Engineer: The target is bacterial D-aminoacyl-tRNA deacylase, with this sequence: MRAFVQRVTQASVAVAKEDYERSIEQGFLIFFGVSAFDTEEDYQFILRKIKSLRIFSDEDGKMNLSLKQVNGEILLVSQFTLYGSVKNNNRPSFTNSANPTMATMYYERLISDLSLDYTVKTGIFGADMKVSLLNDGPVSILIDSKEA

The starting nanobody, numbered sequentially along its chain, is: QVQLVESGGGSVQAGGSLRLSCAASGSTFSIYFWGWFRQAPGKEREGVAALMTRGGRTYYADSVKGRFTVSLDNAKNTVYLQMNSLKPEDTALYYCAAREGDTPKNKKGAGPYYWGQGTQVTVSA

Predicted starting complex, target first:
């Protein structure tokens, strides 16, 4: 299971065909992907790591502050292309990505579980989304439950 | 608190049809996600169908695609699973799940995720 976390001063998602827009200020833009082989253990690992990740600068300029400590927001976007493979071809293969019903289940759970402690805003699963962000740093962290 | 109540389960012969219903009660906000899941004895729970209420997008497991259809009656806050051409391997306990969307009280975040108690579907050869 993968969460690609970017530290942002602002981020947004738009789905023009559905008159849908959500935005955050300081926080995380998270691209979330589910593999065909993911389990409850993988989910709990990803959830725990998002909540405990310390990548905001303290007074000394060190990445010691968590999302909670800066009262940051989450923009959570489903992204099956995190499992795109170009190992054998220049056109990505997605054979290791979960089926959409399992991917939506984990995505919707992650929304609910994170919203217990954070303000969470979302894209629309499977929609053609336009995502914009200002990466602050830059800071980009890949959390991969299979490489822990 | 939202409560999800599944109905429409039962026994049917192979090739038959069933329609499952899942009614949400106690919801004060719009539901953004509906899902159908199933668990057969000795197997892990699997996703069967999903519906994103915004945009009307539907998703199906490969094993049921073309045979099952998910639909929504938004006025009744009820999701349906129409199951056609049923096979013995469709025998399982079927669960619905739902998540509430953004609310006036929580304009910054998503609502909670709920599960139903399940309804039994048995398909005999």
């Amino acid at each position: 299971m993968r969460a690609f976390v970017q530290r942002v001063t602002q981020a947004s998602v738009a789905v023009a065909k559905e008159d849908y827009e959500r935005s955050i200020e300081q926080g995380f833009l998270i691209f979330f992907g589910v593999s065909a082989f993911d389990t409850e253990e993988d989910y709990q690992f990803i959830l725990r790591k998002i909540k405990s990740l310390r990548i905001f600068s303290d007074e000394d300029g060190k990445m010691n502050l968590s999302l909670k400590q800066v009262n940051g927001e989450i923009l959570l976007v489903s992204q099956f292309t995190l499992y795109g493979s170009v190992k054998n071809n220049n056109r990505p293969s997605f054979t290791n990505s979960a089926n959409p019903t399992m991917a939506t289940m984990y995505y919707e759970r992650l929304i609910s579980d994170l919203s217990l402690d954070y303000t969470v805003k979302t894209g629309i699963f499977g929609a053609d989304m336009k995502v914009s962000l200002l990466n602050d740093g830059p800071v980009s962290i890949l959390i991969d439950s299979k490489e822990a | 608190q939202v409560q999800l109540v599944e109905s429409g389960g039962g026994s049917v012969q192979a090739g038959g049809s069933l329609r499952l219903s899942c009614a949400a009660s106690g919801s004060t906000f719009s539901i953004y996600f509906w899902g159908w899941f199933r668990q057969a004895p000795g197997k892990e729970r699997e996703g069967v169908a999903a519906l994103m209420t915004r945009g009307g997008r539907t998703y199906y497991a490969d094993s049921v695609k073309g045979r099952f259809t998910v639909s929504l009656d938004n006025a009744k806050n009820t999701v349906y699973l129409q199951m056609n051409s049923l096979k013995p391997e469709d025998t399982a306990l079927y669960y619905c799940a739902a998540r509430e969307g953004d609310t006036p009280k929580n304009k910054k975040g998503a609502g909670p995720y709920y599960w139903g108690q399940g309804t039994q579907v048995t398909v005999s050869a």

Analyst: All structures and outcomes here are computed, not measured, and real binding may differ.

Engineer: Does G109I, in the binder's CDR3, weaken or strengthen predicted binding?

Analyst: It weakens it greatly. The glycine grazes target T119 and V120, while the isoleucine variant has no reliable pose. The loop may need glycine's small size or backbone freedom here. The starting design stays.

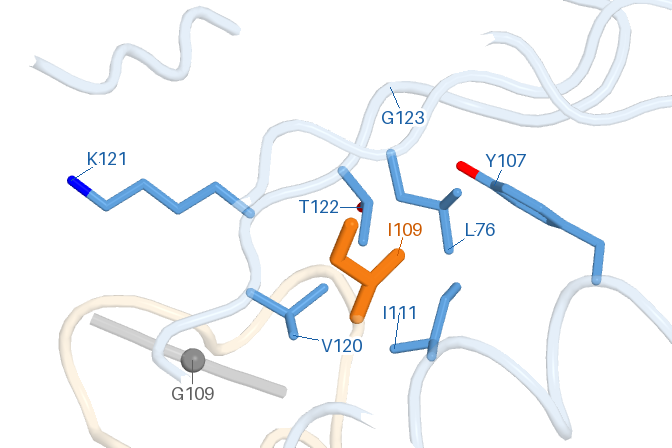
G109I, laid onto the earlier pose near target I111, V120 and T122, with the old side chain gray, the new one orange and target residues blue. The close-ups each come from a single predicted structure, whose polar contacts are dashed; the discussion ignores those that don't recur across predictions.

Engineer: Does M52I, in CDR2, reduce the modelled affinity?

Analyst: No, it raises it, giving the best design so far. Methionine packs against target F125, whereas isoleucine lightly touches T104, E108, I124 and F125. Binder F33 also gains contact with target M105. A compact, branched hydrophobic side chain may fit this spot better than a long, flexible one.

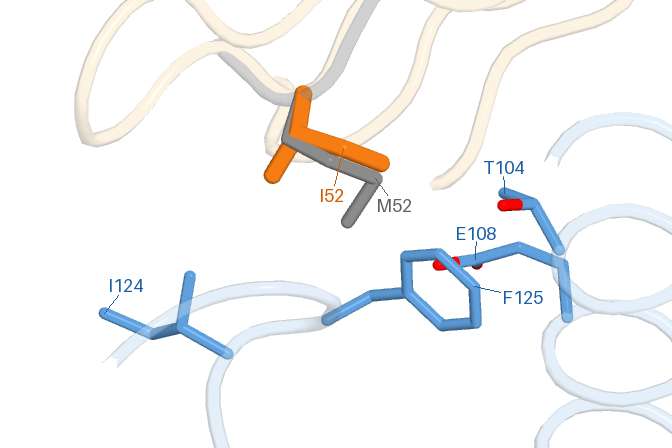
M52I beside target T104, E108, I124 and F125.

Engineer: Evaluate I52S at that same position: better binder, worse binder, or equivalent?

Analyst: A much worse binder in the prediction. Isoleucine's light contacts give way to no dependable pose at all. Serine is probably too small and polar beside target I124 and F125, so I52 stays.

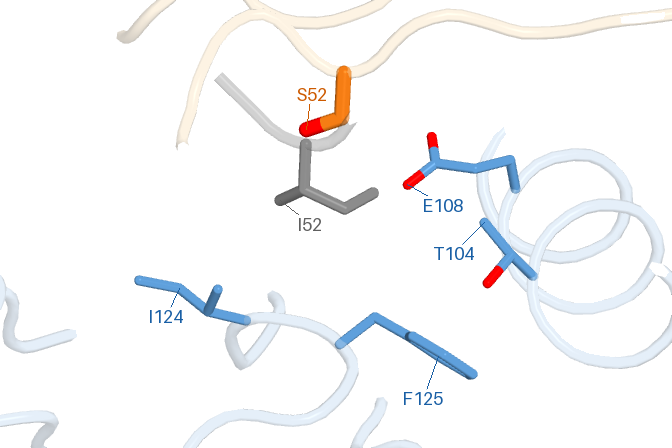
I52S with target T104, E108, I124 and F125.

Engineer: What happens to binding when the binder carries R54I in CDR2 and E100P in CDR3?

Analyst: Predicted binding improves, and both are kept. R54 hydrogen-bonds to the backbone of target E18 and packs on Y20 and I124; isoleucine gives up the bond but lies against all three. Position 100 has no lasting target contact either way.

Elsewhere, binder A50 meets target M105, G111 bonds to S115, and P112 meets L116. Binder F33 loses M105, and G55 and R57 lose their polar links to target E18. Isoleucine plausibly suits the hydrophobic patch and proline may stiffen the loop, but the credit cannot be divided.

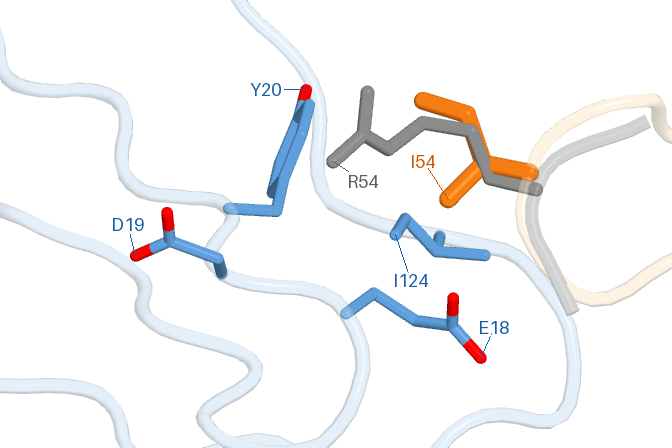
R54I against target E18, Y20 and I124.

Engineer: Does K108G, in CDR3, weaken or strengthen binding?

Analyst: Neither; predicted binding is steady. Lysine and glycine both just brush target K121, suggesting that the side chain adds little. The best design so far keeps K108.

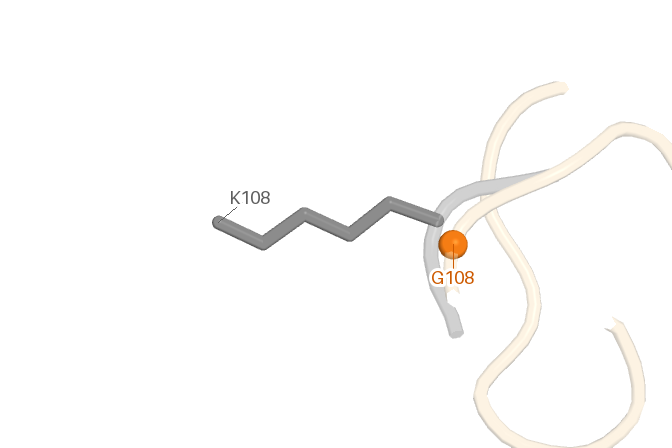
K108G, with no target residue close enough to be drawn.

Engineer: Do Y59I in CDR2 and D102L in CDR3 together reduce the affinity?

Analyst: Yes, predicted affinity falls sharply, and neither is kept. Y59 rests on target P100, T101, T104 and F125, and isoleucine loses F125. D102 forms a salt bridge with target R22, which uncharged leucine only skims. Either loss could matter.

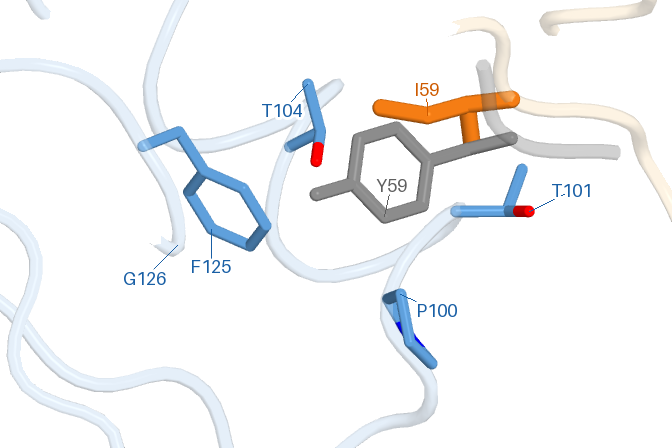
Y59I near target P100, T101, T104 and F125.

Engineer: Evaluate I52A in CDR2 with P112E in CDR3: better, worse, or equivalent?

Analyst: Far worse as modelled, so both are dropped. Binder I52 packs against target F125 and binder P112 against L116, but the variant has no credible pose. Alanine removes hydrophobic bulk and glutamate puts a charge beside a leucine; either or both could be responsible.

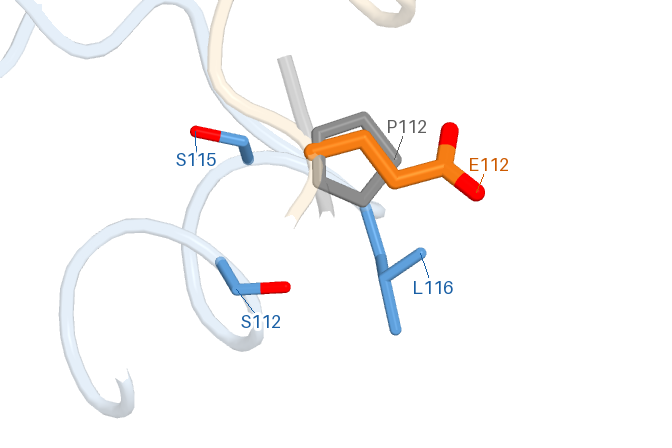
P112E near target S112, S115 and L116.

Engineer: What happens to binding with G55F, in CDR2?

Analyst: It is expected to deteriorate badly, so glycine stays. Glycine hardly touches target E18, while phenylalanine packs on E18, I124 and A127. However, binder Y32 loses its hydrogen bond to target R22, R57 its packing on G126, and G111 its bond to S115. The ring may gain its contacts by disturbing the surrounding fit.

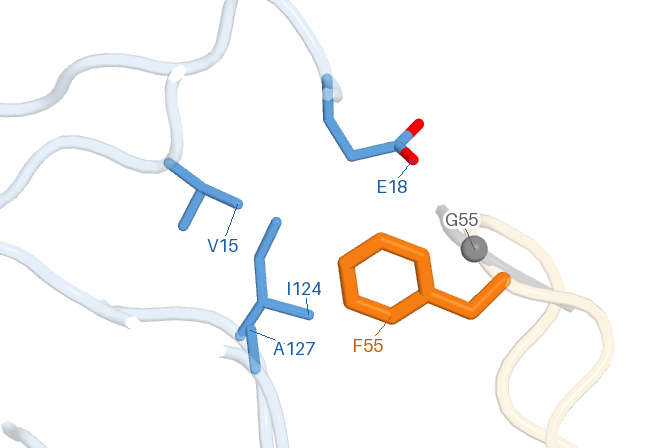
G55F among target E18, I124 and A127.

Engineer: Does Y59L, in CDR2, weaken or strengthen binding?

Analyst: It weakens predicted binding, and Y59 remains. Leucine holds target T104 and F125 but loses P100 and T101. Binder R57 also moves from target G126 to F125, losing a hydrogen bond. Tyrosine's ring seems to span a surface that neither leucine nor isoleucine fully covers.

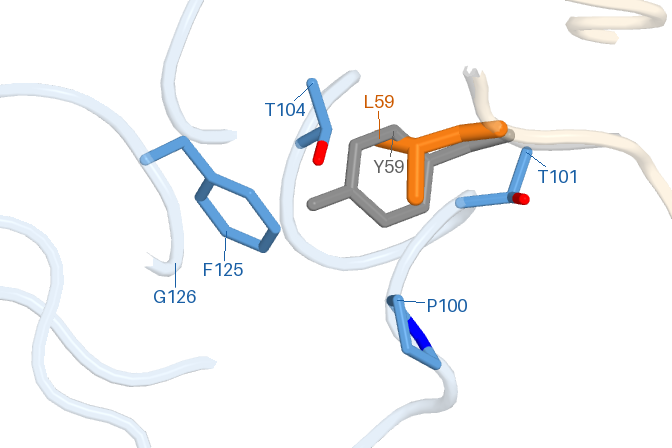
Y59L beside target P100, T101, T104 and F125.

Engineer: Do I52L and G55Y, both in CDR2, reduce the affinity?

Analyst: Yes, the computed affinity drops steeply, and both are discarded. Leucine only grazes target T104, E108 and F125, where isoleucine packs on F125. Tyrosine swaps glycine's faint contact with target E18 for packing on I124. The pose shifts, and binder I54 loses target E18 and Y20. This echoes G55F, though leucine's share is unknown.

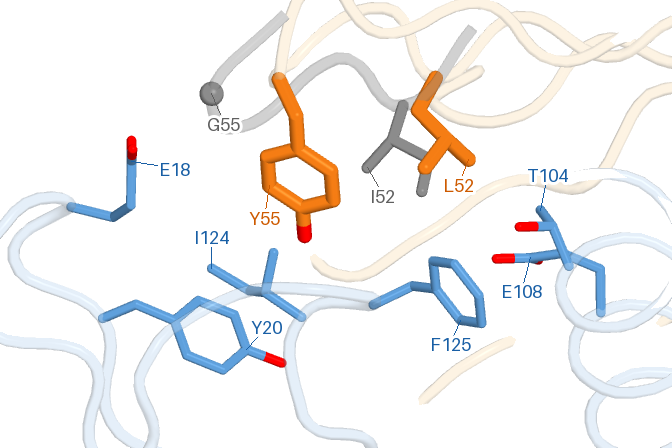
I52L and G55Y with target E18, Y20, T104, E108, I124 and F125.

Engineer: Evaluate F33N in CDR1 with P112H in CDR3: better, worse, or equivalent?

Analyst: The pair is predicted to be much worse, and neither is adopted. Asparagine keeps phenylalanine's contact with target E108 and adds a hydrogen bond, while histidine, like proline, sits against target L116. Binder A50 loses target M105, and Y113 loses R109. These contacts hardly explain so large a drop; losing the aromatic bulk or proline's rigidity might.

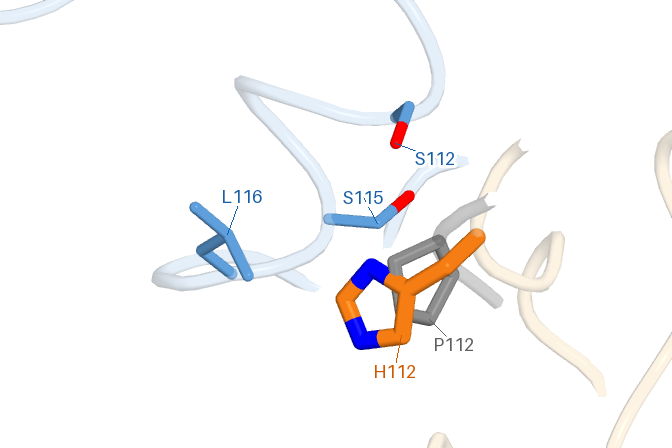
P112H next to target S112, S115 and L116.

Engineer: What happens to binding when CDR3 carries D102Y?

Analyst: Predicted binding deteriorates, so D102 stays. The salt bridge to target R22 disappears, and tyrosine finds no stable partner. As with leucine, a neutral side chain cannot supply the opposite charge that this arginine appears to favor.

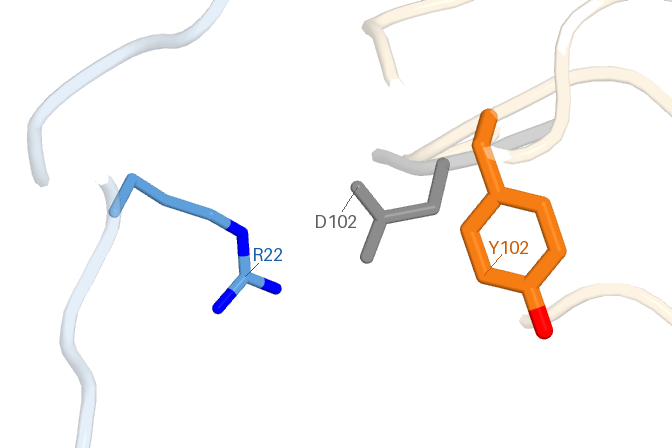
D102Y and target R22.

Engineer: Does D102E weaken or strengthen binding?

Analyst: It weakens it in the model, and aspartate is retained. Glutamate keeps the salt bridge and also packs against target R22. Binder Y59 and A61 gain hydrogen bonds, while A50, G111 and P112 lose target M105, S115 and L116. The contacts give no clear cause, but charge alone seems insufficient, and aspartate's shorter reach may matter.

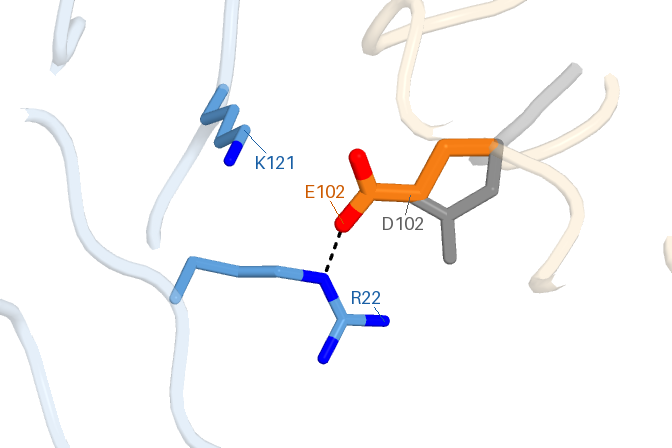
D102E near target R22 and K121.

Engineer: Does Y113L, in CDR3, reduce the affinity?

Analyst: No, it raises predicted affinity and becomes the best design so far. Tyrosine packs on target E108, R109 and S112; leucine keeps only the backbone hydrogen bond to S112. Binder R99 gains packing on target E108, and A61 gains a backbone bond to T101. The smaller side chain may let the binder settle differently against this helix. Binder A50, G111 and P112 lose the same contacts as with D102E, so those appear dispensable.

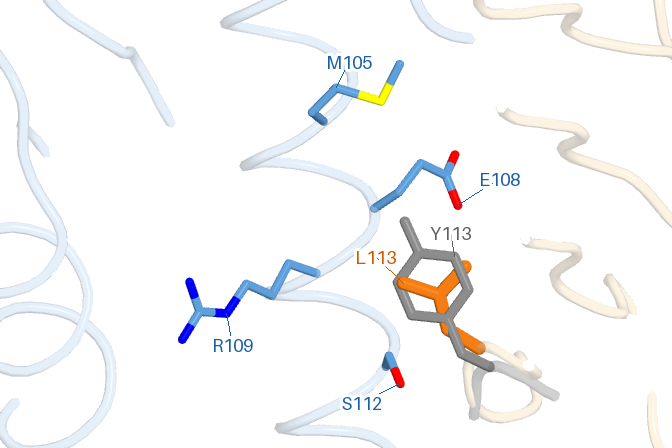
Y113L along target M105, E108, R109 and S112.

Engineer: Evaluate R57K, in CDR2: better, worse, or equivalent?

Analyst: About equivalent by prediction, so R57 stays. Lysine preserves the packing and the hydrogen bond to the backbone of target G126, losing only A127. Either long, positively charged donor seems adequate.

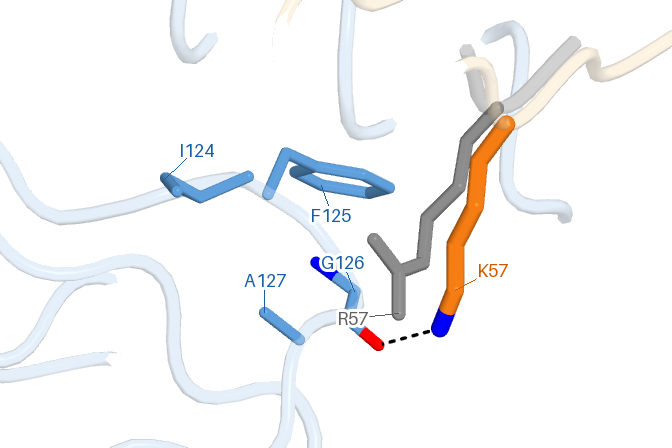
R57K beside target G126 and A127.

Engineer: What happens to binding with I52V, in CDR2?

Analyst: It is expected to stay level, and I52 remains. In this design isoleucine lightly touches target T104 and I124, while valine brushes I124 and F125. Both are hydrophobic and branch next to the backbone, which may be what this position needs.

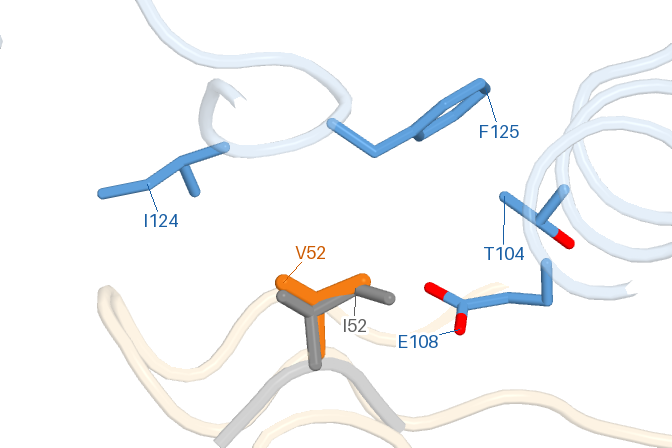
I52V with target T104, I124 and F125.

Engineer: Do R57Y in CDR2 and R99Y in CDR3 weaken or strengthen binding?

Analyst: They greatly weaken predicted binding, and the binder adopts a different pose. Position 57 leaves target G126 and A127 for P100. Position 99 gives up its salt bridge to target E108 and its packing on I111, landing on Y107, I124 and F125. The arginines may help fix the orientation, though their separate roles are unresolved. Neither substitution is kept.

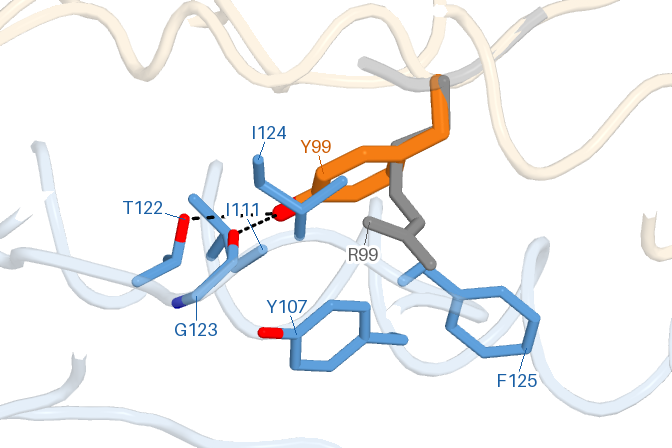
R99Y, with the old binder laid onto the new pose, near target Y107, I111, I124 and F125.

Engineer: Which design is best overall?

Analyst: The one carrying M52I, R54I, E100P and Y113L. It is predicted to bind far better than the start, with a confidently modelled interface: QVQLVESGGGSVQAGGSLRLSCAASGSTFSIYFWGWFRQAPGKEREGVAALITIGGRTYYADSVKGRFTVSLDNAKNTVYLQMNSLKPEDTALYYCAARPGDTPKNKKGAGPLYWGQGTQVTVSA

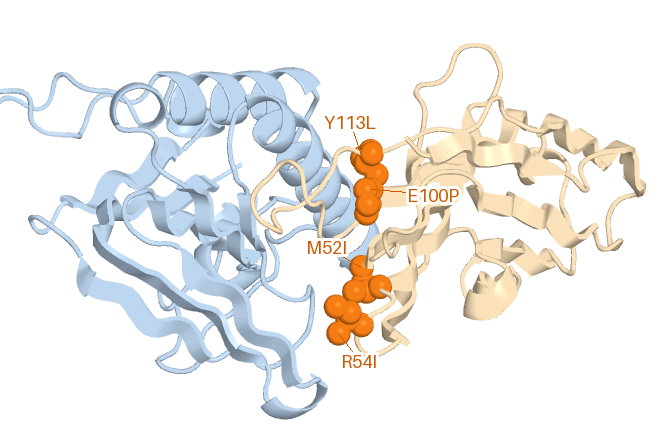
The final complex, with the target pale blue, the binder pale orange and the side chains that differ from the start as orange spheres.

Engineer: What does this target want from a binder?

Analyst: The predictions favor hydrophobic contact supported by well-placed charges. In CDR2, they favor isoleucine or valine at 52 near target I124 and F125, tyrosine at 59 across target P100 and F125, and arginine or lysine at 57 for the backbone of target G126. Isoleucine at 54 covers target Y20 and I124, though its benefit is seen only together with P100 in the binder.

In CDR3, aspartate at 102 pairs with target R22, arginine at 99 pairs with target E108, and leucine is preferred to tyrosine at 113. Binder F33 and F37 cover target M105, and Y32 bonds to target R22. The binder's backbone adds hydrogen bonds from 60 and 61 to target T101, from 110 to V120, and from 113 to S112.

The predictions argue against bulk at binder glycines 55 and 109, serine at 52, an aliphatic replacement for Y59, and even the conservative change from aspartate to glutamate at 102. Replacing F33, R99 or P112 also looks risky, although each is changed only as part of a pair.